Designing an antibody Fv against a Streptomyces NTF2 family protein

An arginine on a surface loop is the landmark of this site, lying near both acidic residues and a hydrophobic patch of strands. It belongs to the target, a nuclear transport factor 2 (NTF2) family protein from Streptomyces, and both variable domains of the starting antibody touch it.

Target sequence: MNDLLDLRRLVETYALAVDRKDRDLLGEVFTPDARLVVHRADGTVGRERTSAQERAQILDELAAFRHTFHLVGNHLADVDGSTATGVVYCLAHHYDADPRGSVDLVIPVRYEDDYVRTADGWRIAARTVHLLWHERRTYPAAGT

Starting design: VH: EVQLLESGGGLVQPGGSLRLSCAASGFYFSSYYMNWVRQAPGKGLEWVSSISQRSNLIYYADSVKGRFTISRDNSKNTLYLQMNSLRAEDTAVYYCAGYEPLFEIIVWGQGTTVTVSS VL: DIQMTQSPSSLSASVGDRVTITCRSSQRVGRDLNWYQQKPGKAPKLLIFVAKKLQSGVPSRFRGSGSETDFTLTISGLQPEDSATYYCQQTYSRRWTFGGGTKVEIK

Predicted structure:
């Protein structure tokens, strides 16, 4: 019954799906033709995904890292009947390691979302991903 | 300074083998999908192979499948192409190219020449 | 594999002309399309990525447009140094494919 709480659960489910590389769960958070587009900090409109198959490419890209960690923070949502909009802050970590050491690529992200209520609950109908900046944290190999 | 530098090209007889290397510097090599692209004399660009960041997804063009092996060593920031059973049609300049999918960055090397002739 | 059909295969134009090169993919590739310039004996130089974004250091006379399956590279005010072969390339798939190239010559 609480739409704001349901929308919060929806955006957290996206984070779980991408960190688990769970294709089926990722598909459940979007409408079938939902648009997902990446905007870089310099305003470049980047890759656009408009099908479940295209959005699942994100999982392949993230699987290149040993771990990813999408921490959902602020979520401001406005509900208007069967539609809603939202702004989500996410801190995304992308960790990898090799014998020389490890790297953690940290990206503060802002999502701008459109949501629709379906018979099966709320779904993301459009998501704009703003990559705000990034930091690479590098660590030497243990024992050096 | 972002660089990819290929090496290992040369003259080889048909049926022979060569190993190409591509040394990366100035960027986080391990976050890049790596590719080999070749260009025969007077011809267009032809993709040869790709390898994911952790080497868990590897693809080959049909023309080289079974004869070429792509690999990478992230601790050495190096991409490799082992070319076996070489044929005259493998004669080309071979380019190393990297693609970083999160920021959509592409980098190219300078190329190394492979000549397969008797 | 995704076929990239590029046209024309060659063209000849004068300094100052507007030149248009087209690239069509056999299936949708969204915005995942690059344009390259290549001069003899040199590696390909990235001009445009994600269909429309100009690479840093590339003159503003180059413009990319299109999406999905139909893409265009436009050179407005052709310069002598623009004599080169131009290639499109899709990055939608891990199995990259390139157009056949367009050789641009200055009259």
């Amino acid at each position: 019954m609480n739409d704001l709480l349901d929308l919060r659960r929806l955006v957290e489910t996206y984070a779980l799906a991408v960190d688990r590389k769970d294709r089926d769960l990722l598909g459940e958070v979007f409408t079938p033709d939902a648009r997902l587009v990446v905007h870089r900090a310099d305003g470049t409109v980047g890759r656009e995904r408009t099908s479940a198959q295209e959005r699942a490419q994100i999982l392949d890209e993230l699987a290149a890292f040993r771990h990813t960690f999408h921490l959902v923070g602020n979520h401001l949502a406005d509900v208007d009947g069967s539609t809603a909009t939202g702004v989500v802050y996410c801190l995304a970590h992308h960790y990898d390691a090799d014998p020389r050491g490890s790297v953690d690529l940290v990206i503060p992200v802002r999502y701008e979302d459109d949501y629709v209520r379906t018979a099966d609950g709320w779904r993301i109908a459009a998501r704009t991903v703003h990559l705000l900046w990034h930091e690479r944290r590098t660590y030497p190999a243990a024992g050096t | 300074e972002v660089q990819l530098l290929e090496s290992g090209g040369g003259l080889v007889q048909p049926g022979g083998s060569l190993r190409l290397s591509c040394a990366a510097s100035g960027f986080y090599f391990s976050s890049y999908y790596m590719n080999w692209v070749r260009q025969a004399p007077g011809k267009g660009l032809e993709w040869v192979s790709s390898i994911s960041q952790r080497s868990n997804l590897i693809y080959y063009a049909d023309s080289v499948k079974g004869r070429f092996t792509i690999s990478r060593d992230n601790s050495k920031n190096t991409l490799y192409l082992q070319m076996n059973s070489l044929r005259a049609e493998d004669t080309a300049v071979y380019y190393c190219a990297g693609y970083e999918p999160l920021f959509e960055i592409i980098v190219w090397g300078q190329g190394t020449t492979v000549t397969v002739s008797s | 594999d995704i076929q990239m059909t590029q046209s024309p295969s060659s063209l000849s134009a004068s300094v100052g002309d507007r030149v248009t090169i087209t690239c069509r993919s056999s299936q949708r590739v969204g915005r995942d399309l690059n344009w390259y310039q290549q001069k003899p004996g040199k590696a390909p130089k990235l001009l445009i990525f994600v269909a429309k974004k100009l690479q840093s250091g590339v003159p503003s006379r180059f413009r990319g447009s299109g999406s999905e399956t139909d893409f265009t590279l436009t050179i407005s005010g052709l310069q002598p140094e623009d004599s080169a072969t131009y290639y499109c390339q899709q990055t939608y798939s891990r199995r990259w494919t390139f157009g056949g190239g367009t050789k641009v010559e200055i009259k």

All structures and outcomes here are model predictions, and none has been checked by experiment. Binder residues are marked VH or VL and are numbered sequentially along each chain, not by an antibody scheme. Unmarked residues are the target's. Each candidate is made from the best design so far and compared with it.

The first candidate is VH Tyr28Leu + VH Glu104Lys + VL Arg31Tyr. VH Tyr28 rests against Val103 and Arg136, VH Glu104 lies along Gly46 and Arg47 with a hydrogen bond to the Arg47 backbone, and VL Arg31 touches Val45 and Glu48 and bonds to the backbone of Val45 and Gly46. Is predicted binding preserved, improved or reduced? It is greatly reduced, and the complex cannot be modelled reliably. A lysine beside Arg47 could be repelled, but the blame cannot be assigned among three simultaneous mutations.

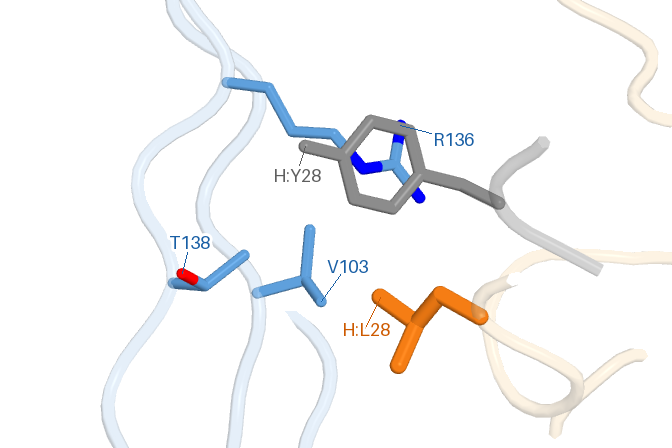
VH Tyr28Leu beside Val103, Arg136 and Thr138, with the old side chain in gray, the new one in orange and target residues in blue. Here and below, any dashes link polar atoms that lie close in one sampled model; the discussion ignores those that don't recur across predictions.

VL Asp32, in CDR-L1, sits against Arg47 and forms salt bridges with both Arg47 and Arg49. Is the computed effect of VL Asp32Asn on affinity positive, negative or null? It is strongly negative. The asparagine only grazes Arg47, and VL Arg31 loses its backbone hydrogen bonds, losses that a few new contacts elsewhere do not offset. Since the two side chains are nearly the same shape, the negative charge is probably what matters.

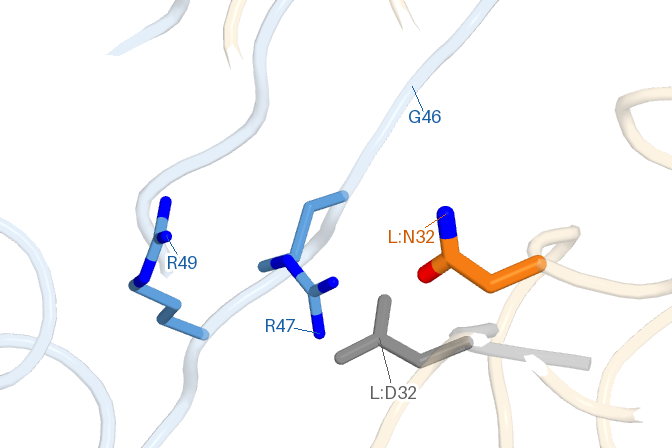
VL Asp32Asn with Gly46, Arg47 and Arg49.

VH Tyr33, in CDR-H1, makes a hydrogen bond to the backbone of Asp60. Where does VH Tyr33Arg stand in predicted binding against the best design so far? It falls far behind, with no dependable structure for the complex. Although the acidic Asp60 and Glu61 are nearby, this position may not accommodate a long, positive side chain; there are no contacts to show why.

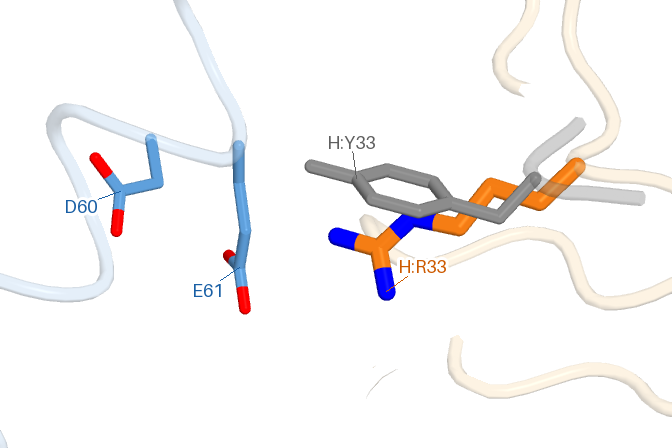
VH Tyr33Arg near Asp60 and Glu61.

VH Ser30, in the same loop, only brushes Asp96. Is VH Ser30His expected to be a better binder? No, the two are on par, and the serine stays. The histidine forms a hydrogen bond to Asp98, and VH Pro101 gains one to Arg47. Such a bond at the edge of an interface may be worth little more than the bonds to water that it replaces.

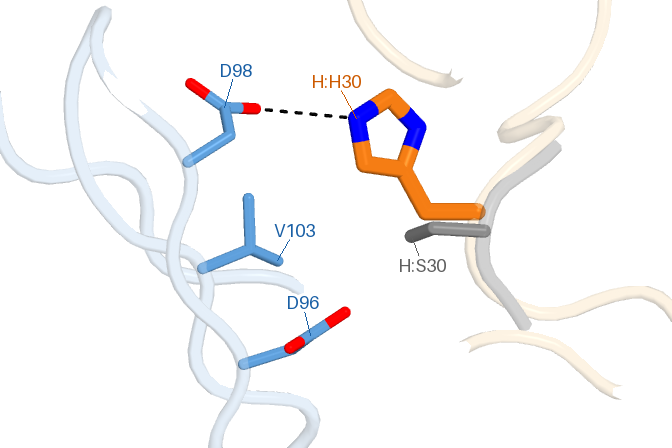
VH Ser30His with Asp96, Asp98 and Val103.

VL Tyr92, in CDR-L3, lies against the helix residue Glu54 and hydrogen-bonds to it. Does VL Tyr92Trp preserve, improve or reduce modelled binding? It reduces it. The tryptophan touches Glu54 and Arg47 and makes a backbone hydrogen bond to Arg47, but the bond to Glu54 is gone. VL Arg31 trades its backbone bonds for a salt bridge with Glu48 and comes close to the like-charged Arg35, while VL Val50 leaves Gly46. The larger ring seems to disturb its neighbors without replacing the tyrosine hydroxyl.

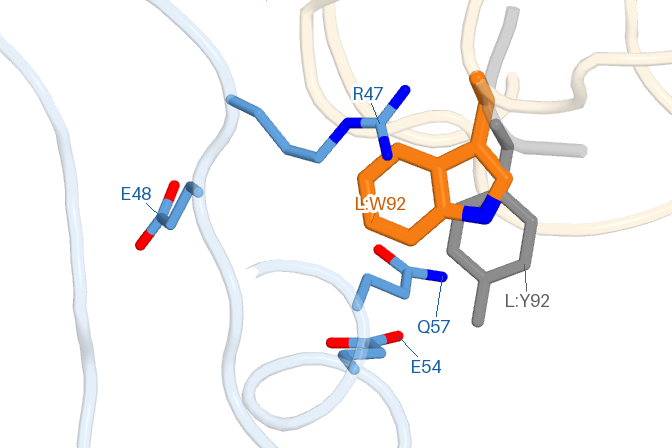
VL Tyr92Trp with Arg47, Glu48, Glu54 and Gln57.

VL Gly30, in CDR-L1, has no lasting contact with the target. Is the predicted effect of VL Gly30Asn positive, negative or null? It is positive, and this candidate becomes the best design so far. The asparagine hydrogen-bonds to the Glu48 backbone and to Glu54. A small neutral amide appears well suited to linking the target's loop and helix without adding charge between them.

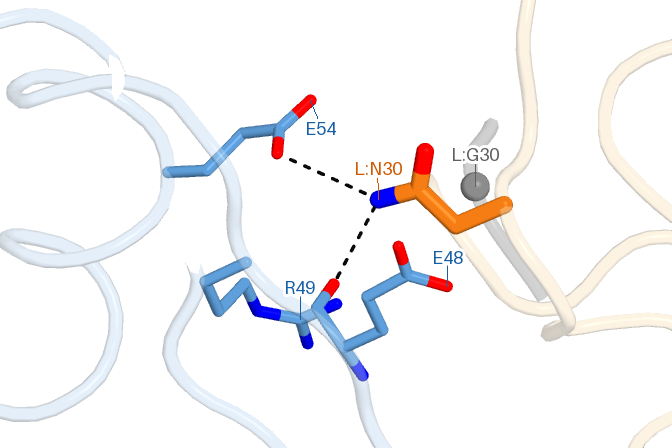
VL Gly30Asn with Glu48, Arg49 and Glu54.

In this new design, the neighboring VL Arg31 rests on Val45. Where does VL Arg31Lys place in computed binding? It lands far behind. The lysine forms a salt bridge with Glu48 but no longer lies against Val45. Positive charge alone is evidently not enough, and arginine's broad, flat guanidinium group may fit this loop better, though the contacts hardly explain so large a drop.

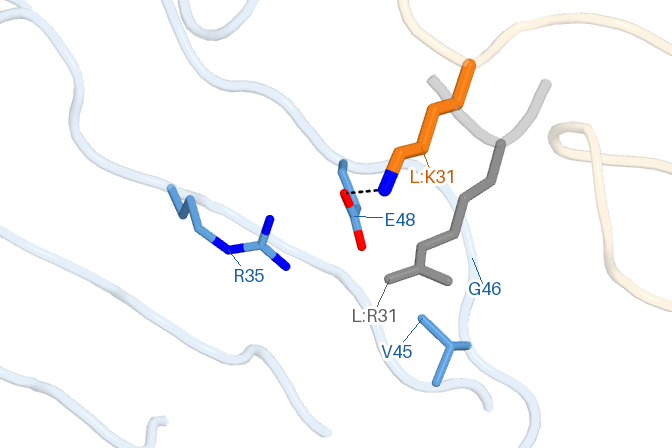
VL Arg31Lys with Arg35, Val45, Gly46 and Glu48.

VL Asn30 holds the Glu48 backbone and Glu54 through hydrogen bonds. Is VL Asn30Asp predicted to bind better? No, it is a much poorer binder in the model, which finds no convincing placement for it. Aspartate lacks the amide's donor hydrogens and would bring a negative charge close to two glutamates, a likely source of repulsion.

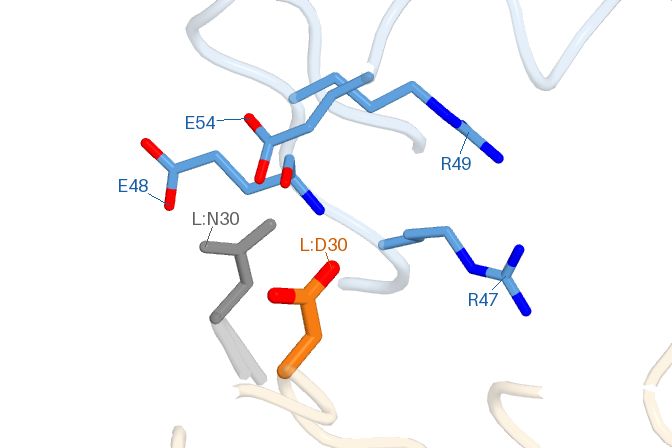
VL Asn30Asp with Arg47, Glu48, Arg49 and Glu54.

VH Phe103, in CDR-H3, nestles against Ile107, Leu131 and His134 and makes a backbone hydrogen bond to Arg40. Is predicted binding preserved, improved or reduced after VH Phe103Gln? It is sharply reduced, and the binding geometry becomes uncertain. A flexible polar side chain is presumably a poor substitute for an aromatic ring on this largely hydrophobic patch.

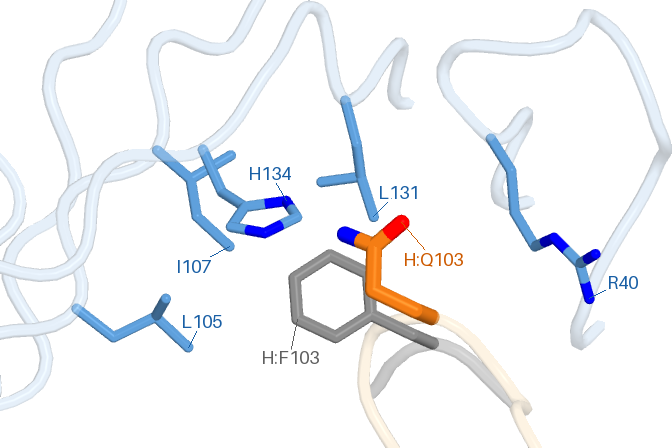
VH Phe103Gln with Arg40, Leu105, Ile107, Leu131 and His134.

VL Tyr92 still leans on Glu54 and hydrogen-bonds to it. Is the expected effect of VL Tyr92Asp on affinity positive, negative or null? It is heavily negative, and no trustworthy complex emerges. The mutation removes the ring and points one carboxylate toward another. Together with the tryptophan result, this suggests that tyrosine's size and hydroxyl both suit the position.

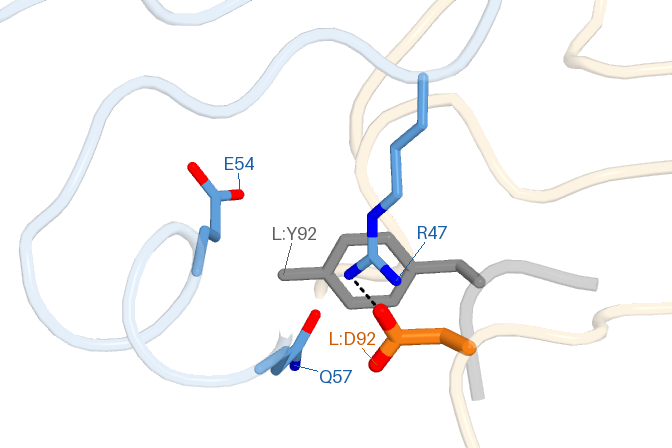
VL Tyr92Asp with Arg47, Glu54 and Gln57.

VH Glu104, in CDR-H3, runs along Gly46 and Arg47 and bonds to the Arg47 backbone. Where does VH Glu104Asp stand in predicted binding? It is about level, so the glutamate is kept. The aspartate gives up Gly46 and the backbone bond, but stays against Arg47 and forms salt bridges with Arg40 and Arg47. The exchange seems to balance out, with either acid suiting these basic surroundings.

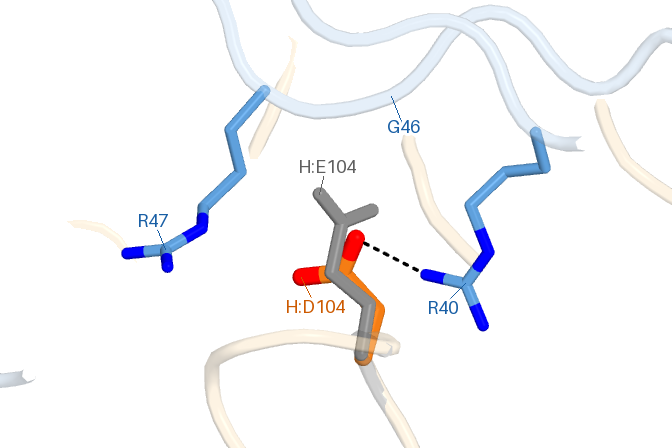
VH Glu104Asp with Arg40, Gly46 and Arg47.

VL Lys53, in CDR-L2, touches Thr44 and forms a salt bridge with Asp42. Is VL Lys53Asn modelled as the better binder? Yes, and it becomes the best design so far. The asparagine keeps the Thr44 contact and hydrogen-bonds to the Val45 backbone. Elsewhere, VH Tyr99 bonds to Arg47 and VH Arg54 to the Ala63 backbone, while VH Glu104 meets Arg40 and VH Phe103 loses its bond to that residue. A short side chain gripping the backbone may hold this loop better than an exposed, flexible salt bridge does.

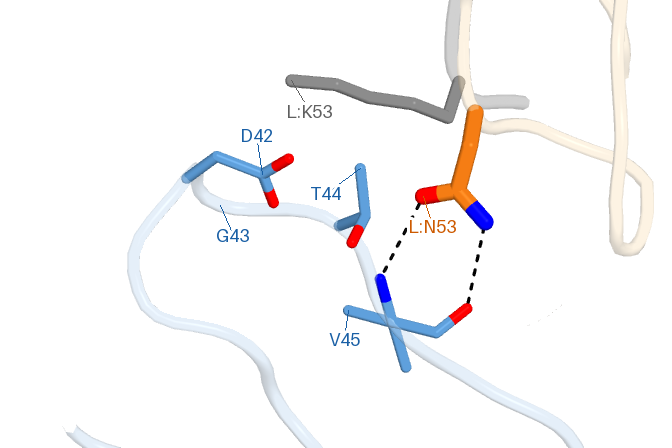
VL Lys53Asn with Asp42, Gly43, Thr44 and Val45.

By now VH Tyr33 makes only glancing contact with Asp60. Does VH Tyr33Gln preserve, improve or reduce computed binding? It preserves it, and the mutation is not carried forward. The glutamine has no consistent contact with the target. The ring thus seems dispensable here, which suggests that the earlier trouble came from introducing arginine more than from losing tyrosine.

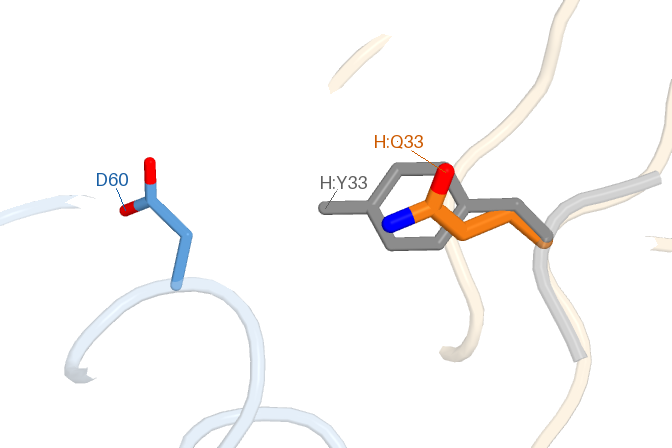
VH Tyr33Gln near Asp60.

The ring of VH Phe103 now covers Leu105, Ile107, Leu131 and His134. Is the predicted effect of VH Phe103Val positive, negative or null? It is negative. Of those four residues the valine reaches only His134, although it makes a backbone hydrogen bond to Arg40, and VH Leu102 and VH Glu104 pick up contacts with His94 and Gly46. The drop is milder than with glutamine, so hydrophobic character probably helps, but spanning the patch appears to need bulk too.

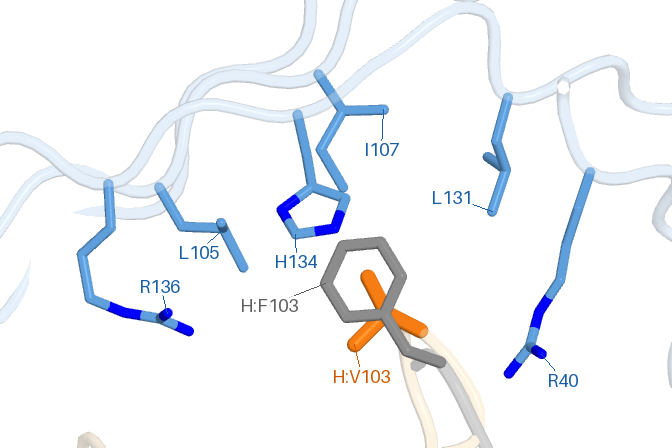
VH Phe103Val with Arg40, Leu105, Ile107, Leu131, His134 and Arg136.

The next candidate is VH Ser31Glu + VH Tyr33Ile + VL Thr91Asp. Neither VH Ser31, in CDR-H1, nor VL Thr91, in CDR-L3, holds a steady contact, and VH Tyr33 just skims Asp60. Where does this combination stand in predicted binding? It comes out ahead, and all three mutations are carried forward. VH Glu31 lies against Phe65 and forms a salt bridge with Arg136, VL Asp91 makes a salt bridge and a backbone hydrogen bond with Arg47, and VH Ile33 stays clear of the target. VH Phe103 regains Arg40, while VH Glu104 shifts toward Gly46 and VH Tyr28 loses a bond to Asp96. Pairing acids with target arginines is a plausible explanation, but none of the three mutations is tested alone.

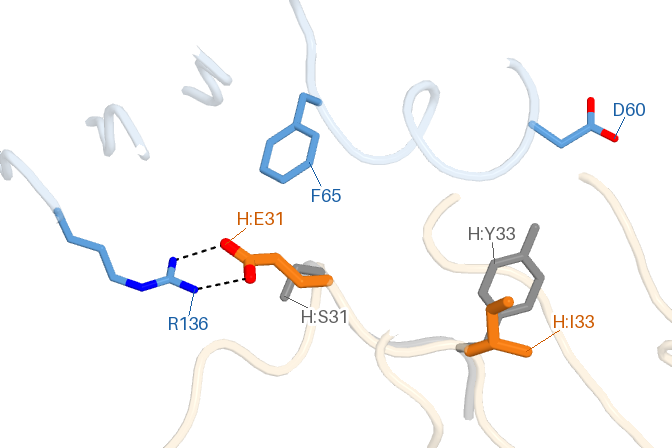
VH Ser31Glu + VH Tyr33Ile with Asp60, Phe65 and Arg136.

VL Asn53 continues to touch Thr44 and bond to the Val45 backbone. Is VL Asn53Lys, which restores the original residue, expected to bind better? No, it is a poorer binder in the prediction. The Asp42 salt bridge returns, but the Val45 bond goes, along with the contacts of VH Phe103 with Arg40 and VL Phe49 with Thr44, and the salt bridge of VH Glu104 with Arg47. Asparagine is thus favored in two backgrounds, supporting the idea that its backbone bond is worth more than the charge pair.

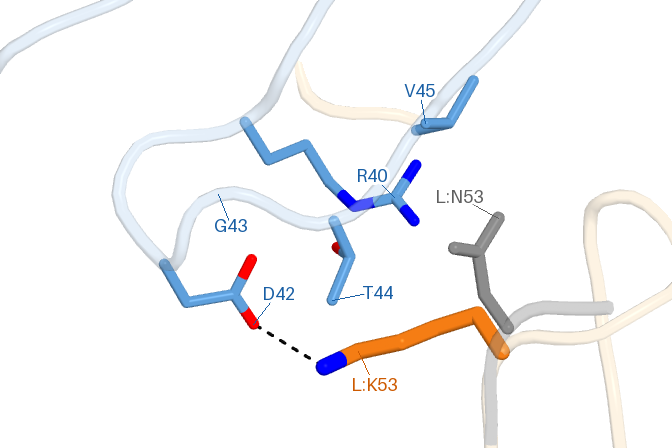
VL Asn53Lys with Arg40, Asp42, Gly43, Thr44 and Val45.

Another candidate combines VH Ser30Tyr + VL Arg28Lys + VL Phe49Ser. VH Ser30 lightly touches Ala64 and Asp96, VL Arg28 in CDR-L1 has a hydrogen bond to Thr50 and a salt bridge with Glu54, and the framework residue VL Phe49 rests on Thr44. Is modelled binding preserved, improved or reduced? It is preserved, and the best design so far is unchanged. VH Tyr30 settles against Phe65 and Asp96, VL Lys28 keeps only the Thr50 bond, and VL Ser49 loses touch with the target. VH Glu104 also switches its salt bridge from Arg47 to Arg40. Gains and losses may cancel, or each may be small.

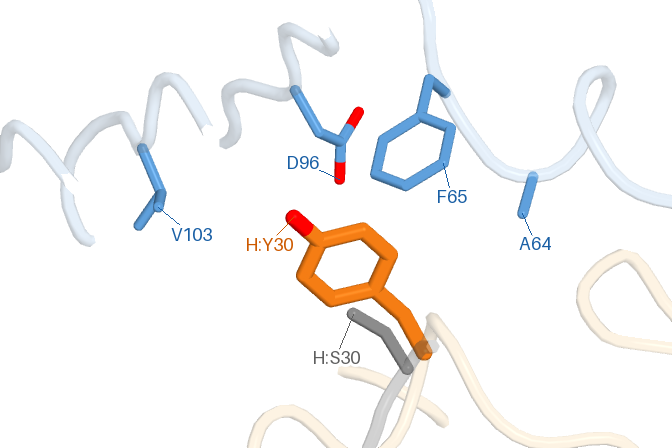
VH Ser30Tyr with Ala64, Phe65, Asp96 and Val103.

The best design overall carries VH Ser31Glu + VH Tyr33Ile + VL Gly30Asn + VL Lys53Asn + VL Thr91Asp. It is predicted to bind far better than the starting design, and its interface is modelled with confidence.

Final design: VH: EVQLLESGGGLVQPGGSLRLSCAASGFYFSEYIMNWVRQAPGKGLEWVSSISQRSNLIYYADSVKGRFTISRDNSKNTLYLQMNSLRAEDTAVYYCAGYEPLFEIIVWGQGTTVTVSS VL: DIQMTQSPSSLSASVGDRVTITCRSSQRVNRDLNWYQQKPGKAPKLLIFVAKNLQSGVPSRFRGSGSETDFTLTISGLQPEDSATYYCQQDYSRRWTFGGGTKVEIK

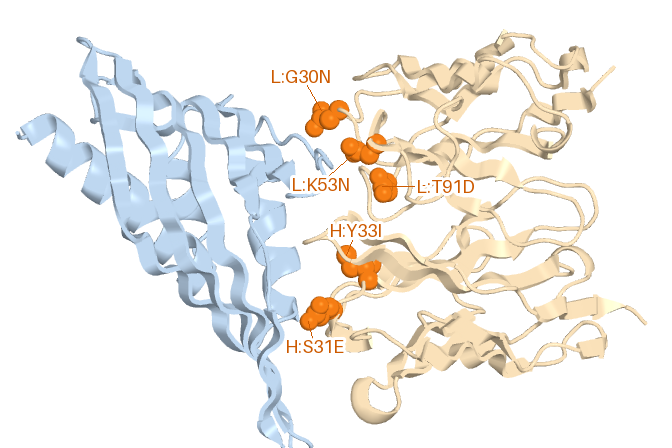
The whole final complex, with the target in pale blue, the binder in pale orange and the side chains that differ from the start as orange spheres.

Against this target, the predictions favor a ring of acids around Arg47: aspartate at VL 32, where even asparagine is costly, and glutamate or aspartate at VH 104. VL Asp91 joins them and VH Glu31 pairs with Arg136, though these two are supported only as part of a combination. The patch of Leu105, Ile107, Leu131 and His134 calls for a large hydrophobic side chain at VH 103, with phenylalanine the best of those tried. The backbone from Val45 to Glu48 is best met by asparagines at VL 30 and VL 53 and arginine at VL 31, and Glu54 by tyrosine at VL 92. VH 30 and VH 33 allow more freedom.

The predictions disfavor acids near Glu54 at VL 30 or VL 92, tryptophan at VL 92, a small or polar residue at VH 103, arginine at VH 33, and lysine at VL 31 or VL 53, even though those lysines form salt bridges.